# Shaping a minibinder against a Mut7-C RNAse domain

A protein surface that mixes positive charges with aromatic and aliphatic side chains poses a chemical problem. A binder must displace water to cover it, and each polar group it buries needs a new partner. The site studied here, on a Mut7-C RNAse domain-containing protein from Candidatus Bathyarchaeota, is such a surface.

Target sequence: MRGSNSGRRRVKFIADAMLGKLVRWLRMLGEDVTYSNRFEDAELIAVAEKEHRVLLTRDSELHKRATSKGVAAFYVEGLTEAEKLAELAGRFGFTLAIDLKRSRCPRCNAEIQVTPKQKLAGKVEKTTLIYYNEFWKCSKCGRIYWQGAHWRGIRATLEEAKKIKGQQQLKFI

Starting minibinder, 64 residues: QVKFSEEYDPYMDDFWDILEKHVGEPSWLPWEQFEMLPEEQKEEILKDLREKIEEFKKKKGLKQ

In silico complex, binder last:
């Protein structure tokens, strides 16, 4: 059973340097993902253990080292971002849909919050404020976001991931 | 076709900033947006990124 998160622990992640794009996708989907391309393997394992995070990796040796030390780890096999997202959604039960009320900043992992456009005069171009009605601001880095044209690509990748996940479930049956 | 290479992953924040200057709006997933840009604009963005990387290497006294 999945879906309820009322006071229950959510799975948290840490990812190796090879998975930077996946990290940002997961943050958009609402997942807490620690990431630094500066962590060595031992640091990744130590942080995963200390903070009770699942270590995501494509490095089979790192995966073996983590599991031999009793650290939760998952070997990511997908080649495209859609395949990786389908794989992880199947394994960890999160929904392959972006709900911006739950999203985290893709750049810094902090919460983002709806921001009234009246507060954005002088910070966002007037034509943008006329054209779009919904804006989000990161509570930590202050970045301002809206759903521009590139969201067509974002939606397409999520639809591909949903399709892959559904095909995998049909094969099982 | 010009693609975002994984060799640029260590410079993702610089790429993010450069891309946003070129497109004039915040980017949620900059490599996704980059892939949808006209080829000429992709080349301009990567040129600026490579220049930025070279500046970092020179400031650190690195030879390459």
């Amino acid at each position: 059973m999945r879906g309820s998160n009322s006071g229950r622990r959510r799975v948290k992640f840490i990812a190796d340097a090879m998975l930077g794009k996946l990290v940002r996708w997961l943050r958009m989907l609402g997942e807490d993902v620690t990431y630094s391309n500066r962590f060595e393997d031992a640091e990744l394992i130590a942080v995963a253990e200390k903070e009770h995070r699942v270590l995501l990796t494509r490095d089979s040796e790192l995966h073996k080292r983590a599991t031999s030390k009793g650290v939760a780890a998952f070997y990511v096999e997908g080649l495209t971002e859609a395949e990786k997202l389908a794989e992880l959604a199947g394994r960890f039960g999160f929904t392959l849909a972006i709900d911006l009320k739950r999203s985290r900043c893709p750049r810094c992992n902090a919460e983002i919050q709806v921001t009234p456009k009246q507060k954005l005069a002088g910070k966002v171009e007037k034509t943008t404020l006329i054209y779009y009605n919904e804006f989000w601001k990161c509570s930590k880095c202050g970045r301002i976001y809206w759903q521009g044209a590139h969201w067509r690509g974002i939606r397409a990748t999520l639809e591909e991931a949903k399709k892959i996940k559904g095909q995998q479930q049909l094969k099982f049956i | 076709q010009v693609k975002f290479s994984e060799e640029y992953d260590p410079y993702m924040d610089d790429f993010w900033d450069i891309l946003e200057k070129h497109v004039g709006e915040p980017s949620w997933l900059p490599w996704e947006q980059f892939e949808m840009l006209p080829e000429e604009q992709k080349e301009e963005i990567l040129k600026d990124l490579r220049e930025k990387i070279e500046e970092f290497k020179k400031k650190k006294g690195l030879k390459q």

All structures and outcomes below are computed predictions, and none has been checked by experiment. Each variant is made from the running best, initially the starting design, and compared with it. Substitutions are always in the binder, and target residues are identified as such.

## The second helix and the central loop

How would you describe the impact of W31→R on binding?

Prediction: Negative, most likely. In the binder's second helix, W31 lies against target K21, R24 and W25. Arginine keeps only the K21 contact and brings its positive charge near target R24. Lost aromatic packing and charge repulsion probably outweigh the salt bridges that form elsewhere. The starting design remains the running best.

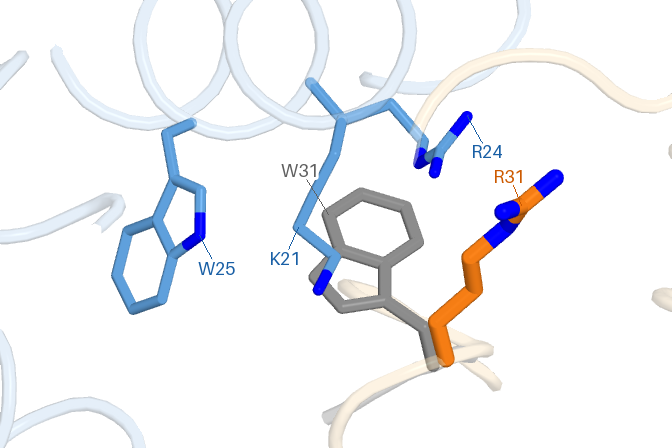
W31→R beside target K21, R24 and W25, with the old side chain gray, the new one orange and target residues blue. In every panel, a dashed line is a polar contact in that particular model; only those that persist from model to model count as bonds in the text.

How would E25→P change the binder's engagement with the target?

Prediction: It is expected to weaken engagement greatly. E25, in the central loop between the first and second helices, rests on target W146. With proline the binder has no reliable modelled placement, so contacts cannot explain the loss. Proline may restrict the loop unfavorably in this particular sequence. The variant is set aside.

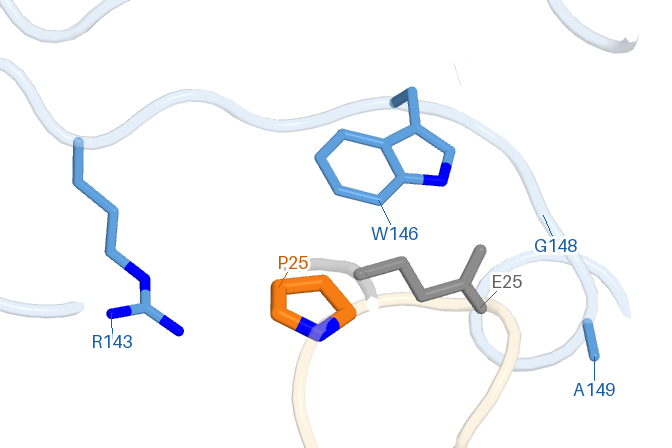
E25→P near target R143, W146, G148 and A149.

## The first helix and the loop before it

Do D9→E and E20→Q together reduce the binder's affinity for the target?

Prediction: No, predicted affinity increases. In the N-terminal loop, D9 only grazes target K21. The longer glutamate reaches target M18 and K21 and hydrogen bonds to the backbone of target G20 and K21, despite nearby negative charge on target E81. In the first helix, Q20 replaces a salt bridge to target R143 with a hydrogen bond. Binder E6 and P10 also gain contacts, suggesting a better seated loop, though neither substitution is tested alone. Both are carried forward.

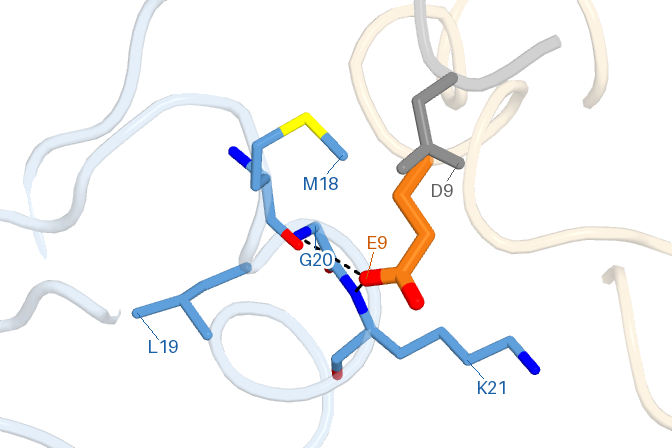
D9→E beside target M18, L19, G20 and K21.

What impact would E9→Y have on binding?

Prediction: A negative one, most likely. Tyrosine still touches target K21, but gives up target M18 and the hydrogen bonds to the target backbone. Binder E6 also leaves target M18. The bulky ring may fit this stretch poorly, and E9 stays.

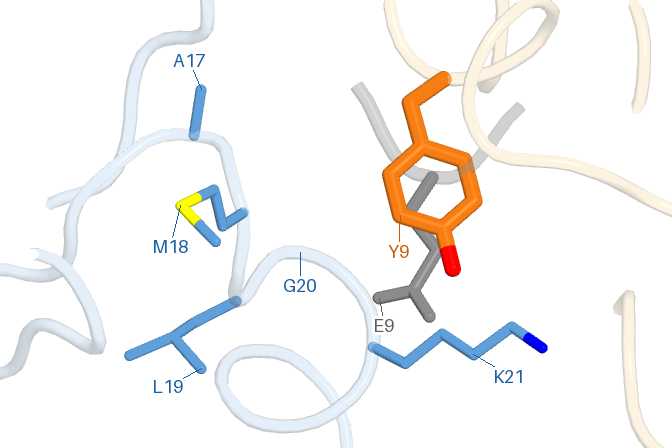
E9→Y beside target residues A17 through K21.

How would E6→D with M12→Y change engagement?

Prediction: The pair weakens modelled engagement. The shorter D6 in the N-terminal loop hardly reaches target M18. In the first helix, Y12 keeps methionine's contacts with target K21 and R24 and adds target G20, but binder W31 loses its packing on target R24 and W25. The new ring may disturb that neighborhood, although either substitution could be responsible. Neither is kept.

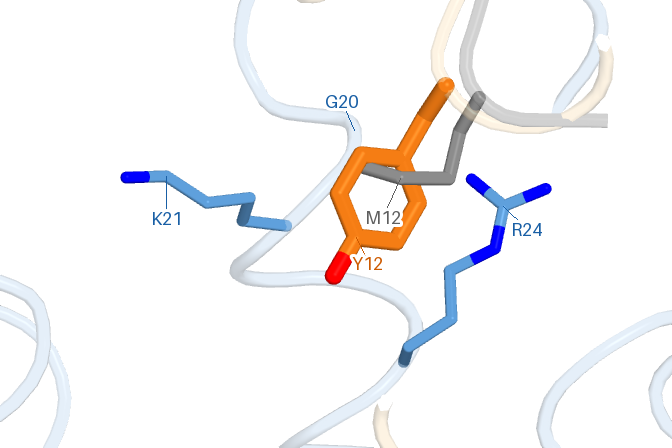
M12→Y beside target G20, K21 and R24.

Do E9→W and D13→F reduce affinity?

Prediction: Yes, predicted affinity falls sharply. In the running best, E9 hydrogen bonds to the target backbone, and D13 in the first helix forms salt bridges with target R24 and R107. The variant cannot be placed reliably, so its contacts are unknown. Large rings plausibly crowd the site, and phenylalanine cannot supply the negative charge. Both are dropped.

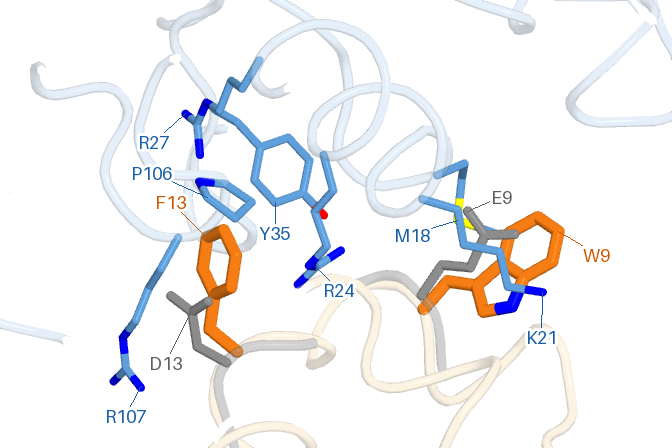
E9→W and D13→F among target M18, K21, R24, Y35 and R107.

How would you describe the combined impact of D13→N, D17→E and Q33→R on binding?

Prediction: Negative, most likely. Neutral N13 hydrogen bonds to target R24 but loses the salt bridges to it and to target R107. A helical turn away, E17 pairs with target R107 but no longer with target R143. In the second helix, R33 loses glutamine's contact with target H150. Poorer charge pairing is a reasonable explanation, though the effects cannot be separated. The running best is unchanged.

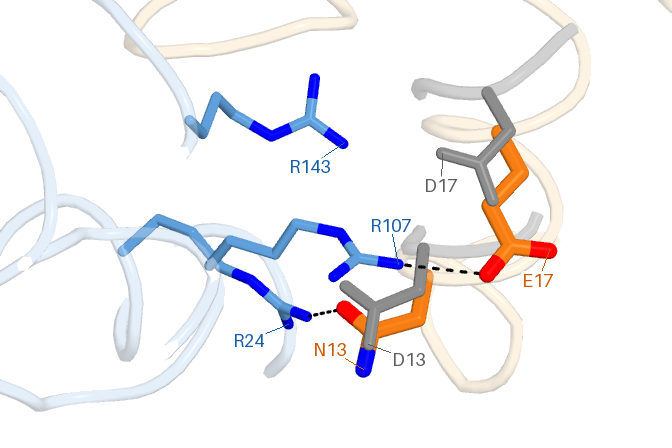
D13→N and D17→E near target R24, R107 and R143.

## The helical faces and their flanking loops

How would M12→L, W31→E and F56→S change engagement?

Prediction: They are expected to weaken it. L12 only brushes target R24, whereas methionine covers target K21 and R24. E31 gains a salt bridge to target R24 but loses tryptophan's contact with target W25. In the third helix, S56 gives up phenylalanine's contact with target R38. The new charge pair apparently does not repay the lost packing, and none of these is retained.

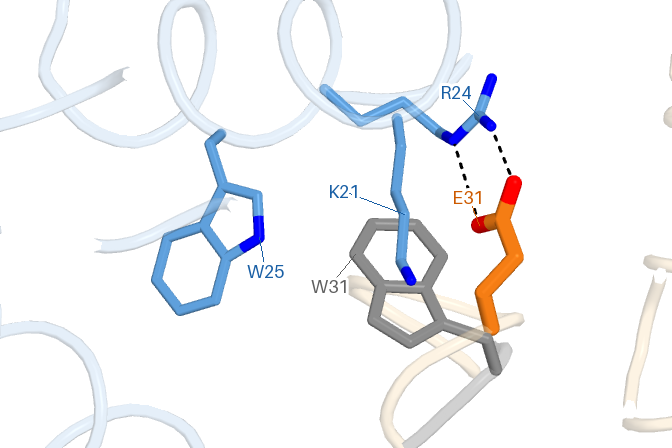
W31→E beside target K21, R24 and W25.

Does E32→L reduce the binder's affinity?

Prediction: No, computed affinity rises. E32 in the second helix touches target H150, while leucine reaches both H150 and target I154. Neighboring binder W31 also gains packing and a hydrogen bond with target E81. A nonpolar side chain probably suits this largely hydrophobic patch better than a carboxylate, which is costly to strip of water. L32 joins the running best.

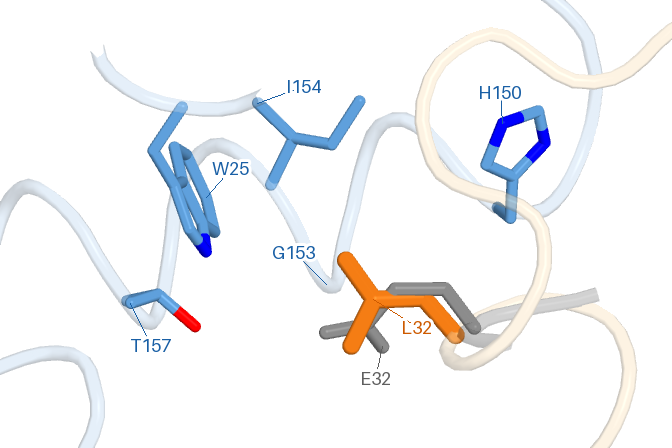
E32→L near target W25, H150, G153, I154 and T157.

What impact would E6→I, D17→S and E25→D have on binding?

Prediction: A negative one, most likely. Binder position 6 skims target M18 before and after, and position 25 stays against target W146. The clearest difference is that short, neutral S17 cannot keep the salt bridge to target R107. This may drive the decline, along with packing lost by binder D13 and M36. The variant is not kept.

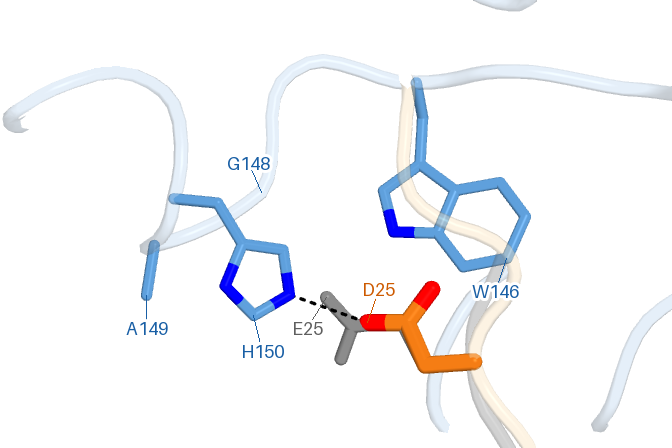
E25→D near target W146, G148, A149 and H150.

How would E9→V with P10→S change engagement?

Prediction: The pair weakens predicted engagement. Short, branched V9 loses the hydrogen bonds to target G20, K21 and Y35, leaving only glancing contacts. S10 keeps a backbone hydrogen bond to target N37 but loses proline's packing against target A17 and M18. The N-terminal loop probably sits less snugly, so E9 and P10 remain.

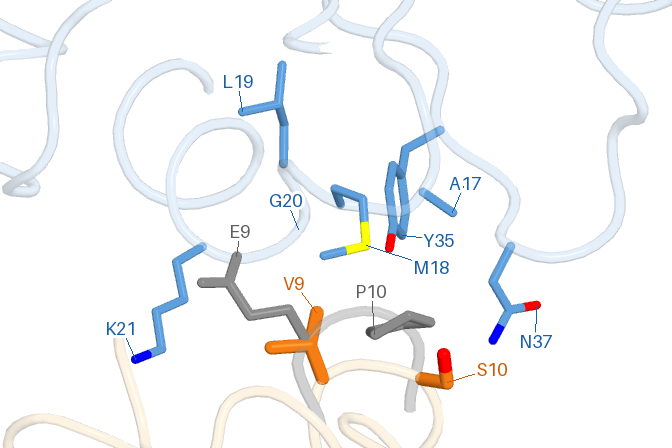
E9→V and P10→S near target A17 through K21, Y35 and N37.

Do D17→Q and W31→N reduce affinity?

Prediction: Yes, modelled affinity drops steeply. Q17 loses the salt bridge to target R107. N31 touches only target K21, whereas tryptophan also spans target R24, W25 and E81 and hydrogen bonds to E81. Removing a charge pair and a broad aromatic surface together may explain the size of the loss. Neither is carried forward.

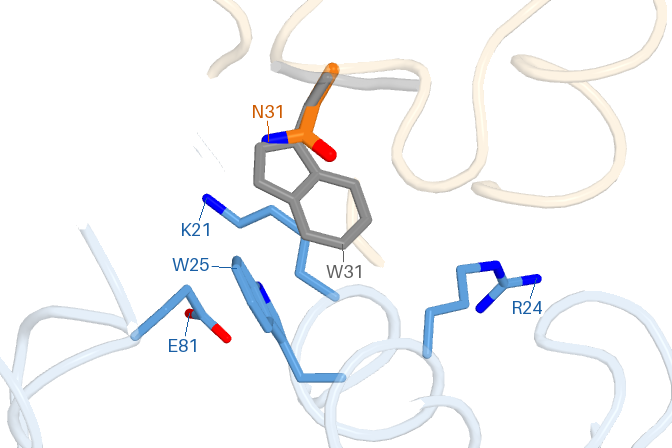
W31→N beside target K21, R24, W25 and E81.

## The hydrophobic pocket and its rim

How would you describe the impact of I18→V, E25→P and L32→F on binding?

Prediction: Positive, most likely. Position 18 in the first helix has no lasting target contact either way, and P25 retains little of glutamate's contact with target W146. F32 keeps target H150 and I154 and adds target W25 and G153. The ring's wider coverage is a plausible source of the gain, but it is not isolated. Notably, the proline that is so damaging alone in the starting design is tolerated in this setting. All three enter the running best.

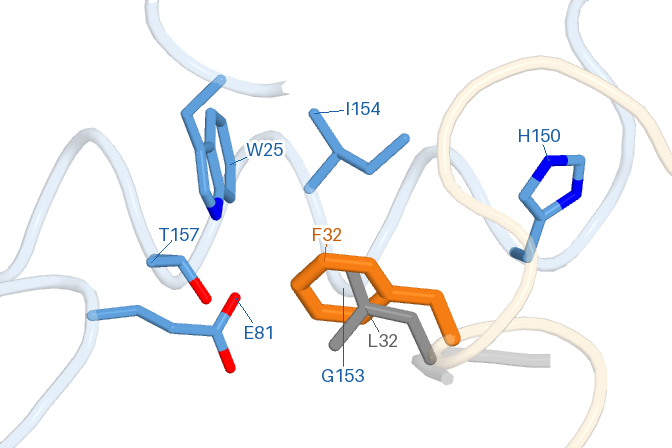
L32→F among target W25, H150, G153 and I154.

How would E9→D, M12→L and W28→Y change engagement?

Prediction: They are expected to weaken it severely. W28 in the central loop fills a pocket lined by target M28, L100, P106, I112, W136, Y145 and W151. The smaller tyrosine no longer reaches target P106, I112 or W136 and loses the hydrogen bond to the backbone of target W146. D9 also loses glutamate's hydrogen bonds, while L12 keeps methionine's partners and adds target G20. An underfilled pocket probably contributes, though the other substitutions may share the blame. The running best stands.

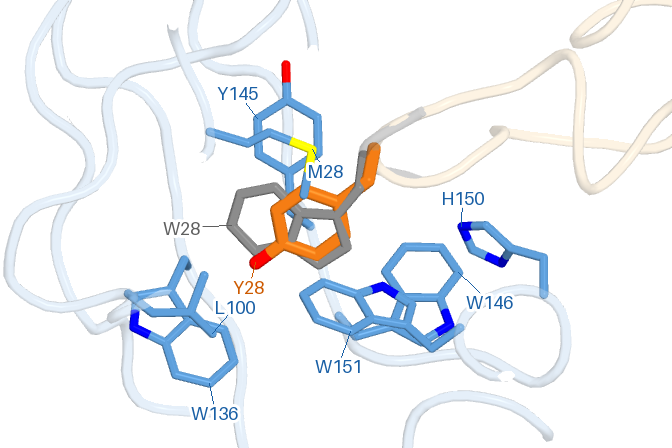
W28→Y among target M28, L100, W136, Y145, W146 and W151.

## The edges of the interface

Does F56→Y reduce affinity?

Prediction: No, predicted affinity seems steady. F56 in the third helix rests against target N37, and tyrosine lightly touches target N37 and R38. This contact appears peripheral enough for an added hydroxyl to matter little. F56 is retained.

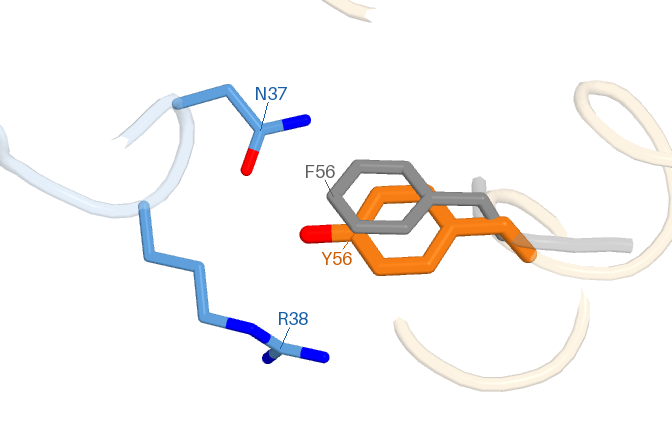
F56→Y beside target N37 and R38.

What impact would F4→K and D17→F have on binding?

Prediction: A strongly negative one, most likely. F4 in the N-terminal loop lies against target K21, while lysine finds no steady partner, perhaps because like charges repel. F17 loses the salt bridge to target R107 without replacing it, and binder W16 loses contact with target P106 and R107. Both substitutions plausibly make the binder a poorer match for this basic surface, and both are discarded.

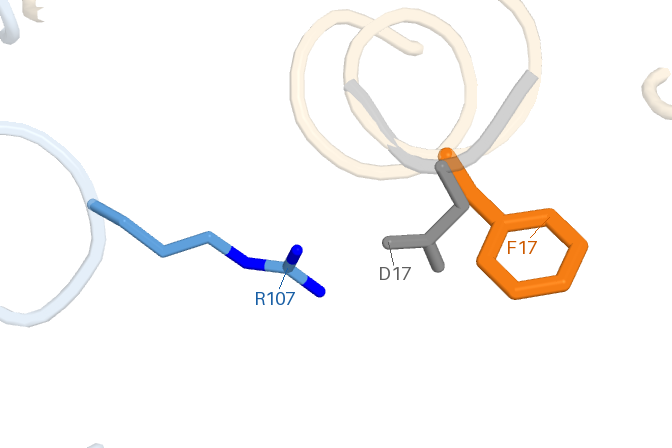
D17→F near target R107.

How would F4→L with E9→L change engagement?

Prediction: The pair leaves modelled engagement about unchanged. L4 touches target K21 more faintly than phenylalanine does. L9 loses the hydrogen bonds to target G20, K21 and Y35 but packs against target M18 and K21, while binder W31 loses contact with target E81. Nonpolar packing may compensate, suggesting that glutamate's hydrogen bonds are not indispensable. The running best keeps F4 and E9.

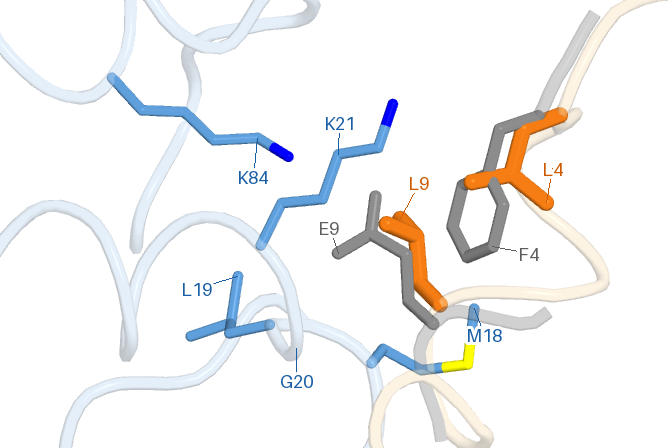
E9→L and F4→L near target M18 through K21 and K84.

## What this target wants from a binder

The overall best design carries D9→E, I18→V, E20→Q, E25→P and E32→F. It is predicted to bind far better than the starting design, with a confidently modelled interface.

Final sequence: QVKFSEEYEPYMDDFWDVLQKHVGPPSWLPWFQFEMLPEEQKEEILKDLREKIEEFKKKKGLKQ

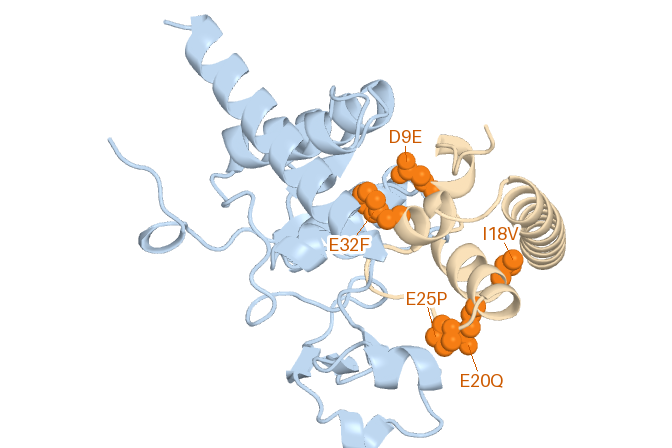
The final complex, with the target pale blue, the binder pale orange and side chains that differ from the start as orange spheres.

The predictions favor a large hydrophobic center. Binder W28 fills the target's pocket and hydrogen bonds to its backbone, with L29 packed alongside. W31 covers target K21, R24 and W25, and every variant with a charged or small polar residue there fares worse. Position 32 favors a nonpolar side chain against target H150 and I154: leucine helps on its own, and phenylalanine belongs to the best combination.

Beside this center, the predictions favor aspartates at binder positions 13 and 17, facing target R107 and, for D13, target R24, although these are only ever changed alongside other positions. Position 9 appears to need reach without a bulky ring. Glutamate serves, and leucine is comparable when paired with F4→L. P10 and M12 add packing nearby, while position 56 accepts phenylalanine or tyrosine.

The predictions argue against shrinking W28, placing positive charge next to target R24, neutralizing the aspartates that face target R107, and putting aromatic residues at position 9. Proline at position 25 calls for caution, because its predicted effect depends on the rest of the binder.